Side-chain edits in a minibinder against a Novosphingobium DUF1311 protein

A methionine lies amid aromatic and aliphatic side chains on a helical face of the target, a DUF1311 domain-containing protein from an unclassified Novosphingobium. A 64-residue minibinder was edited against this face. Nothing was measured: the structures were computed, and each effect on binding reflects how a predicted interface was rated.

Target sequence: MASALCLAASPAMAQSVTDAQANQMLADMNSSAFDFCTDSDKSKDRAPIEQYNACQTALAELAQTRRNNPGASAGQKEVYAFYEAAVEMGNTYAMLRVDEAPTARVCGNIEKQWVMANRANPNVVGPELRGAQDSTREAVRPLVKLCREKFAAPAGAIAI

Starting binder sequence: MDSSSSGFLVVFEVVEYVLDKYLEEVEEDGGDSDKGFKELLEEVVYYLMKGFHMHIKSFKSRLR

Modelled complex:
């Protein structure tokens, strides 16, 4: 109604995000590419290259979203990281389904996901996104276990 | 009954079991470990994606 009203930053805009704010950000970022990439039931009956391309598109959309918000709060960065984790899991699935990715390369990507999952900051998010951070780490953990049964852990590897 | 959170925990237990079975088969066969490993990873990641998707849906639907 009136743009002259005080737009003073609320505590919710400082460094942290509430779960309601995180959900709104995820809803705003949602796309058909994200859905094809991250929904295993939708993707399993499609050609692997379609899923791979959807995951690349979703990552490009995220990169643009980050560029459009260079002042992202620490909490907003955690929302981006959760979105990215979901897309990267779909990307890992697509890589395994296309005949171009040796398992050593897939496992290198899994180790990168492990590092990112362990960098999550629970102090700037609400309880549901904090649960999602925990779920991300727990989803990657068994993949790291499997990779380290076949390949040596990288230098400086984070413990399982 | 909601399976979103409990389904995720079940996935982790299944992964541990499948890993143990994979190691038994590799030892017995002595064979094509890269192809079998790729198939194992694919199966595990498929189930983890289901868990992630259920979690995302649950998170989005708990708006109030």
């Amino acid at each position: 109604m009136a743009s002259a009203l005080c737009l003073a930053a609320s505590p919710a805009m400082a460094q942290s995000v509430t779960d309601a704010q995180a959900n709104q950000m995820l809803a705003d970022m949602n796309s058909s590419a994200f859905d094809f990439c991250t929904d295993s039931d939708k993707s399993k009956d499609r050609a692997p290259i379609e899923q791979y391309n959807a995951c690349q598109t979703a990552l490009a959309e995220l990169a643009q979203t980050r560029r459009n918000n260079p002042g992202a709060s620490a909490g907003q960065k955690e929302v981006y990281a959760f979105y990215e984790a979901a897309v990267e899991m779909g990307n890992t699935y697509a890589m395994l389904r296309v005949d171009e990715a040796p398992t050593a390369r897939v496992c290198g990507n899994i180790e990168k996901q492990w590092v990112m999952a362990n960098r999550a900051n629970p102090n700037v998010v609400g309880p549901e996104l904090r649960g999602a951070q925990d779920s991300t780490r727990e989803a990657v953990r068994p993949l790291v276990k499997l990779c380290r049964e076949k390949f040596a852990a990288p230098a400086g590897a984070i413990a399982i | 009954m909601d399976s979103s959170s409990s389904g995720f925990l079940v996935v982790f237990e299944v992964v541990e079991y499948v890993l143990d079975k994979y190691l038994e088969e590799v030892e017995e066969d002595g064979g094509d470990s890269d192809k079998g490993f790729k198939e194992l990873l694919e199966e595990v990641v498929y189930y983890l994606m289901k868990g992630f998707h259920m979690h995302i849906k649950s998170f989005k639907s708990r708006l109030r």

The binder's second helix laid L41, V45, L48, M49 and F52 along a nonpolar strip that included target L96, Y93, L143, M89 and F82. Its first helix met the target between S135 and L146. Each trial edited the reference, meaning the best design up to that point.

Trial 1 made E16→T/L41→P, and the predicted effect was strongly negative. In the reference, binder E16 formed a salt bridge with target K145, and binder L41 rested on target L96 and L146. The variant could not be placed reliably. Proline may have distorted the helix while removing a nonpolar contact, although the edits were not separated. Neither was kept.

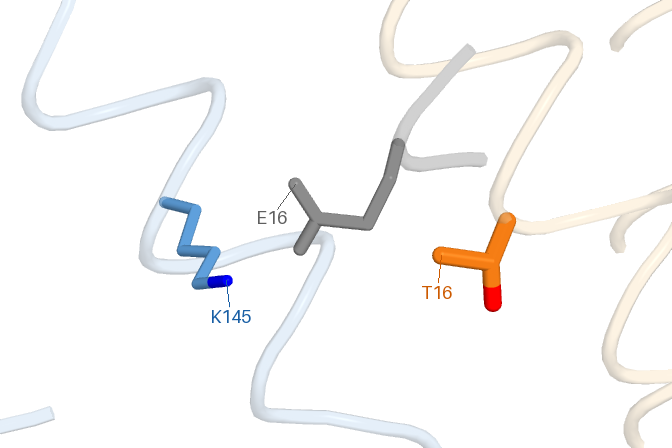
E16→T near target K145, with the variant laid onto the earlier pose (old side chain gray, new orange, target residues blue). In every panel, a dashed line is a polar contact in that particular model; only those that persist from model to model count as bonds in the text.

In trial 2, F37→Y was predicted to be harmless but no improvement, and the reference stood. The tyrosine kept contact with target T103, L146 and K150, left C107, and hydrogen-bonded to the target backbone at L146 and C147. Binder D34 lost its hydrogen bond to target T103, so gains and losses may have cancelled.

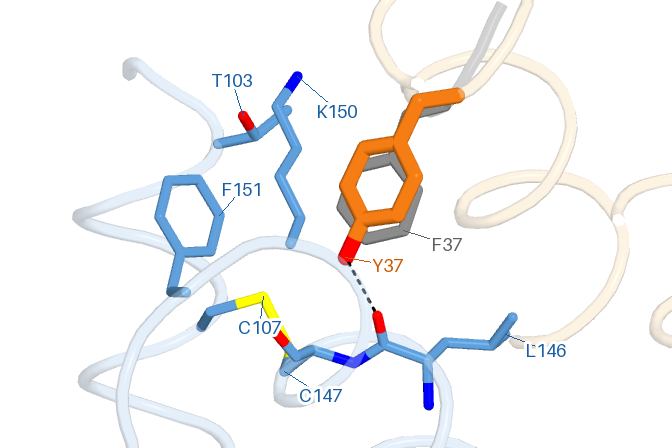
F37→Y among target T103, C107, L146, C147 and K150.

Trial 3 combined F8→K/L41→K/K50→N/F52→I, giving what was expected to be a much weaker binder, which was discarded. No dependable binding geometry emerged. Binder F8 had covered target S135 and A139, binder K50 had paired with target D41, and binder F52 had nestled against target F82, A85, M89 and T136. Placing charge between the target leucines beside binder position 41 and removing the ring at 52 were both plausible costs.

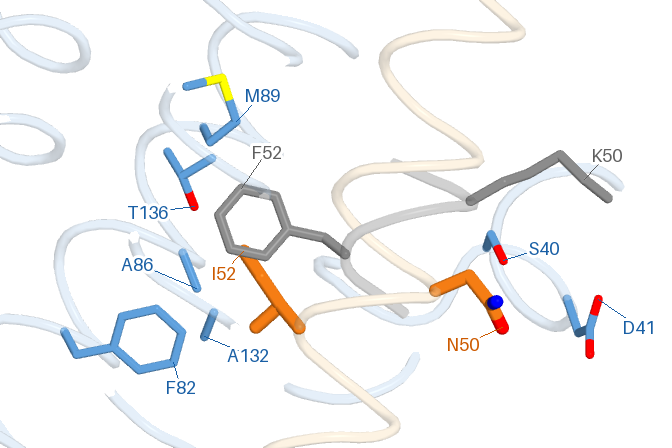
F52→I and K50→N with target S40, D41, F82, M89 and T136.

For F8→W/V44→L, in trial 4, the predicted effect was neutral, and the pair was not adopted. Both larger side chains reached less of the target: binder W8 kept target S135 but not A139, and binder L44 kept target L143 but not L146. A new contact between binder I56 and target F34 may have compensated.

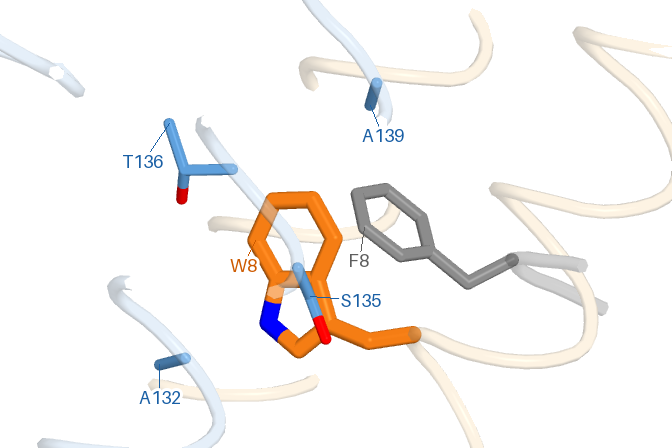
F8→W beside target A132, S135, T136 and A139.

Trial 5 introduced E16→L/L19→D/F37→L/L40→P, which together were predicted to be harmless and left the reference in place. The salt bridge to target K145 disappeared, and binder positions 19 and 37 left target L146, which binder Y22 picked up. Binder L37 settled against target P102. Proline was perhaps tolerable at binder position 40 because the leucine there had only grazed the target.

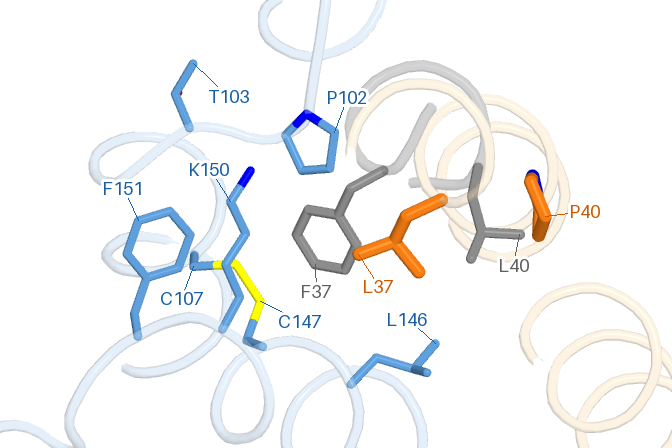
F37→L and L40→P with target P102, T103, L146 and K150.

With L23→R in trial 6, binding was expected to stay about the same, and the edit was dropped. The binder's leucine had merely brushed target E149, and the arginine found no lasting partner, consistent with a peripheral position.

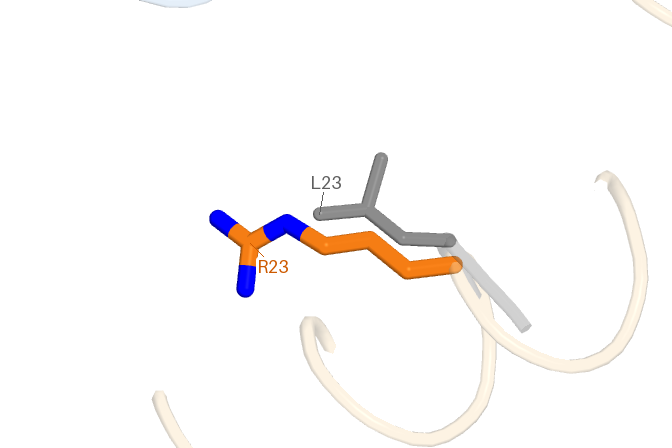
L23→R, with the old binder laid onto the new pose and no target residue near enough to draw.

Trial 7, K50→R/L63→E, had a neutral predicted effect and was not retained. Binder R50 only skimmed target S40 and D41 where lysine had made a salt bridge, and binder E63 gave up the leucine's contact with target N23. Neither interaction appeared essential.

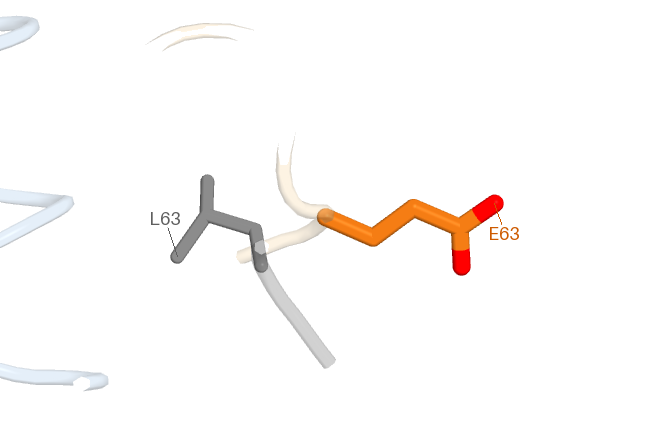
L63→E, with the old binder laid onto the new pose and no target residue within drawing range.

In trial 8, F8→L/L48→I was predicted to be helpful, and the variant became the reference. Binder I48 still touched target A139 and L143 but exchanged P142 for M89, while binder L8 kept only target S135. The backbone of binder Y46 also gained a hydrogen bond to target S40. Isoleucine branches closer to the backbone than leucine and may have fitted the nonpolar strip better, though neither edit was tested alone.

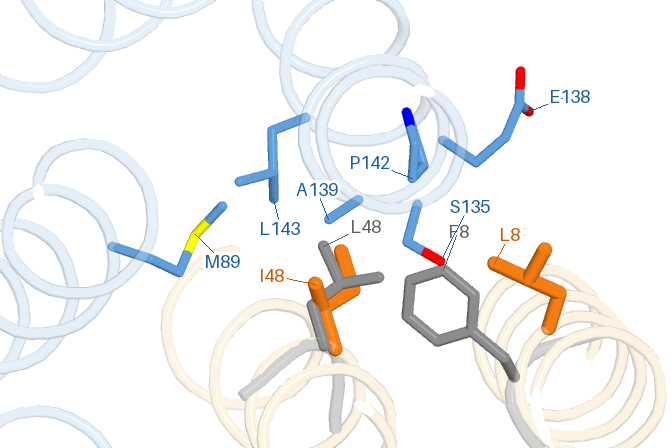
L48→I and F8→L with target M89, S135, A139, P142 and L143.

Trial 9 applied F12→N/K38→D/E42→W, with little change in predicted binding and no change of reference. Binder N12 traded packing against target E138 for a hydrogen bond to S135. Binder D38 left target L96 and T103 and paired with target K150, but binder D34 lost its own bridge to that lysine. Binder W42 added target E100 to the glutamate's contacts. Interactions seemed mostly to have been exchanged.

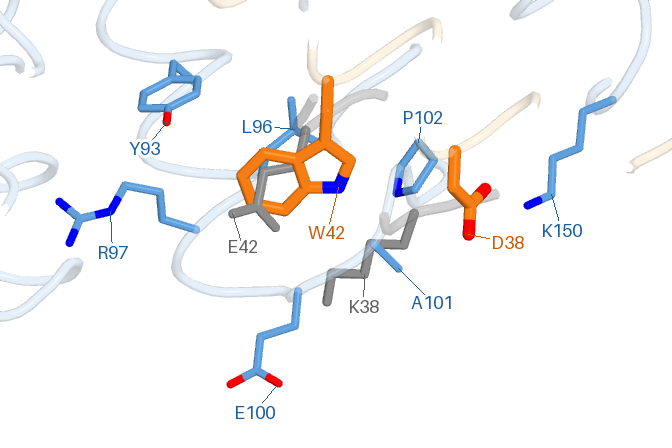
E42→W and K38→D with target Y93, L96, R97, E100 and K150.

The edits of trial 10, L40→E/Y46→S/I48→W/H53→Q, were predicted to be very harmful and were rejected. Binder Y46 had lain against target Y93 and hydrogen-bonded to target D41, and binder H53 had bonded to target D39. Tryptophan may have been too bulky for the space between target M89, A139 and L143, but without a trustworthy model of the complex the cause remained uncertain.

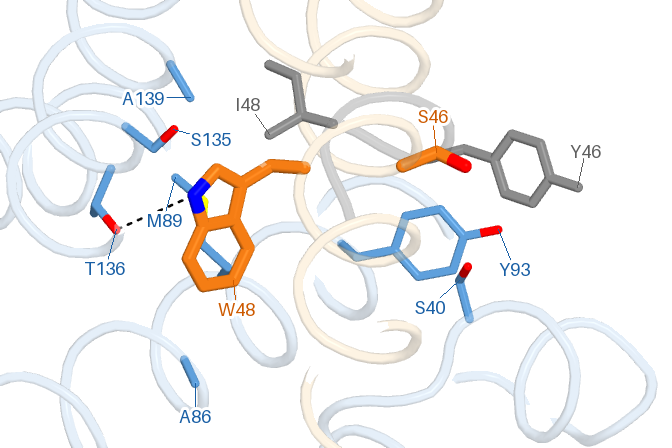
I48→W and Y46→S with target S40, M89, Y93 and A139.

Trial 11 made the single edit H55→T; the predicted effect was positive, and it was carried forward. The binder's histidine had hydrogen-bonded to target S135, whereas threonine leaned against target F82. The gain came even though binder Y46 lost its hydrogen bonds, suggesting that a compact, methyl-bearing side chain suited this spot beside an aromatic ring.

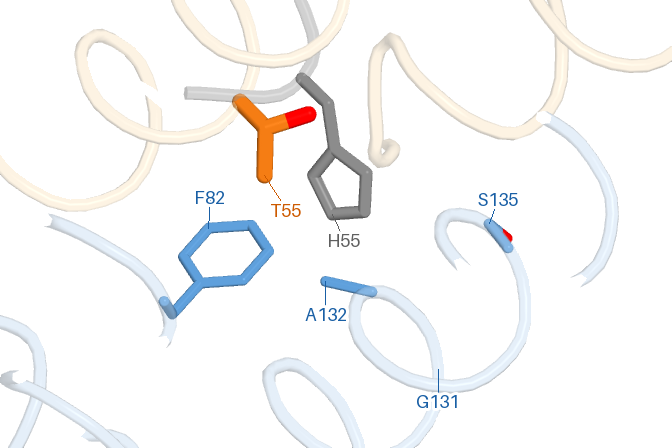
H55→T beside target F82, G131, A132 and S135.

Trial 12 brought L8→W/K50→R/K60→P, which yielded an expected stronger binder and the next reference. Binder W8 met target S135 and T136, where leucine had most recently touched F82 and A132. Binder P60 reached target D19, binder R50 stayed marginal, and binder Y46 regained its bond to target D41. Since W8 and R50 had each appeared in neutral trials, the benefit may have depended on the proline or on the altered background.

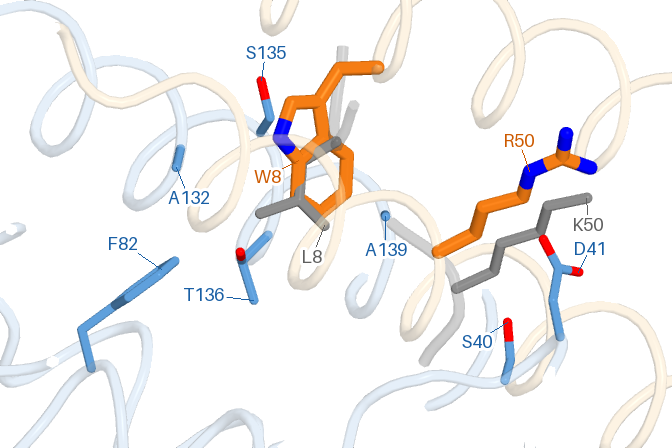
L8→W and K50→R with target S40, D41, F82, S135 and T136.

In trial 13, H53→R/F59→A/P60→R/L63→A was predicted to be helpful, and all four edits entered the reference. Binder R53 turned a hydrogen bond with target D39 into a salt bridge. Binder R60 paired with target D35, lay along target L26, A27 and F34, and hydrogen-bonded to the L26 backbone. Binder A59 kept only target N23 from the phenylalanine's broad footprint, while binder A63 gained target N23 and Q24. Arginine's long stem and charged tip plausibly matched this mixed nonpolar and acidic patch, although the alanines may also have contributed.

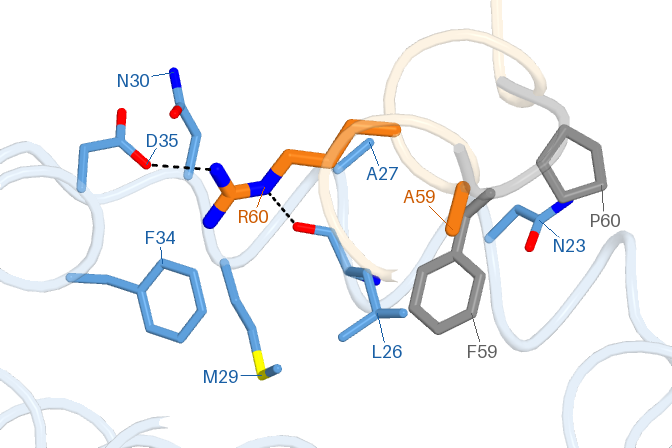
P60→R and F59→A with target N23, L26, A27, F34 and D35, the old binder laid onto the new pose.

Trial 14 made the single edit Y46→Q; the variant was expected to be a weaker binder and was set aside. Glutamine touched the same target residues, S40 and Y93, and polar contacts were reshuffled around the binder's loop. These contacts did not clearly explain the decline, though a ring may cover target Y93 better than a flexible amide does.

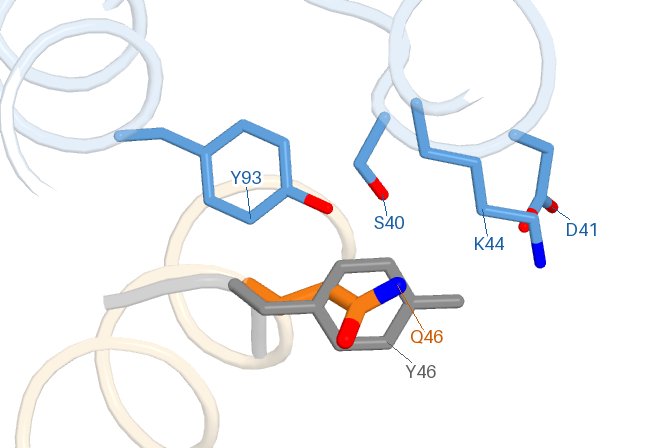
Y46→Q beside target S40, D41, K44 and Y93.

For trial 15, F12→L/F52→R/M54→I, the predicted effect was strongly negative, and the reference was unchanged. Binder R52 hydrogen-bonded to the backbone of target A85 but lost the ring's contacts with target F82, M89 and T136. Binder L12 retained target E138 and A139, and binder position 54 stayed off the interface. A charge in the nonpolar pocket was the likeliest cause, though it was not isolated.

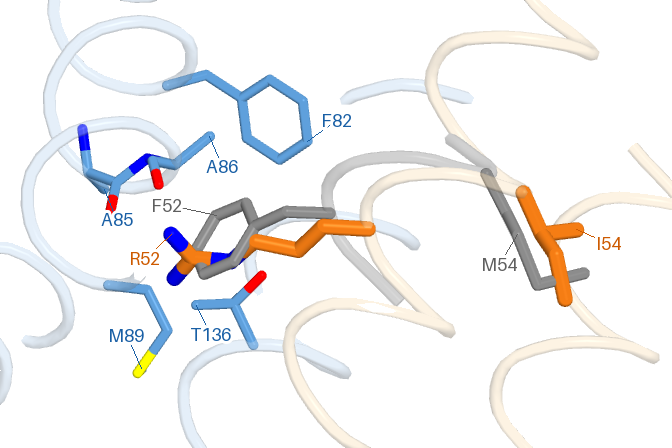
F52→R and M54→I with target F82, A85, A86, M89 and T136.

Trial 16 combined L40→I/Y46→V/I56→S/R60→E, a set that was predicted to be very harmful and was not kept. Binder I40 and V46 preserved their predecessors' partners, but binder S56 scarcely reached target F34 and F82. Binder E60 replaced the arginine's whole network with a hydrogen bond to target N30. Lost nonpolar coverage, an acid near target D35 and removal of the binder's Y46 ring could all have contributed.

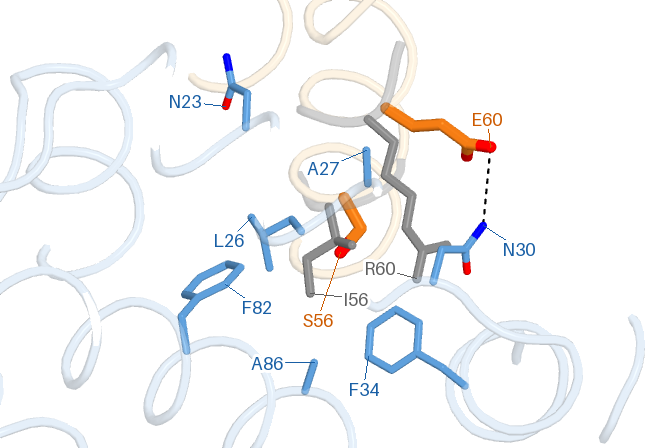
R60→E and I56→S with target L26, N30, F34 and F82.

The best design overall came from trial 13 and was expected to be a much stronger binder than the start. Its net edits were F8→W/L48→I/K50→R/H53→R/H55→T/F59→A/K60→R/L63→A, and its interface was modelled with confidence.

Final binder sequence: MDSSSSGWLVVFEVVEYVLDKYLEEVEEDGGDSDKGFKELLEEVVYYIMRGFRMTIKSARSRAR

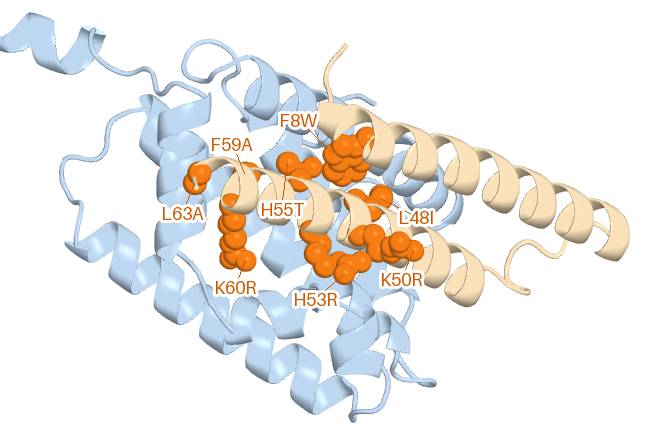
The final complex, with the target pale blue, the binder pale orange and side chains that differ from the start as orange spheres.

Overall, the predictions favored a continuous nonpolar face on the binder's second helix, with L41, V45, I48, M49, F52 and I56 covering the target from L96 and L143 through M89 to F82 and F34. Single edits supported threonine over histidine at binder position 55 and tyrosine over glutamine at 46. Grouped edits pointed to isoleucine at 48 and to arginines at 53 and 60, facing target D39 and D35, accompanied by alanines at binder 59 and 63. The binder's first helix and positions 37, 38 and 42 accepted varied side chains. The predictions disfavored combinations that put proline or lysine at binder position 41, tryptophan at 48, isoleucine or arginine at 52, or serine at 56 together with glutamate at 60.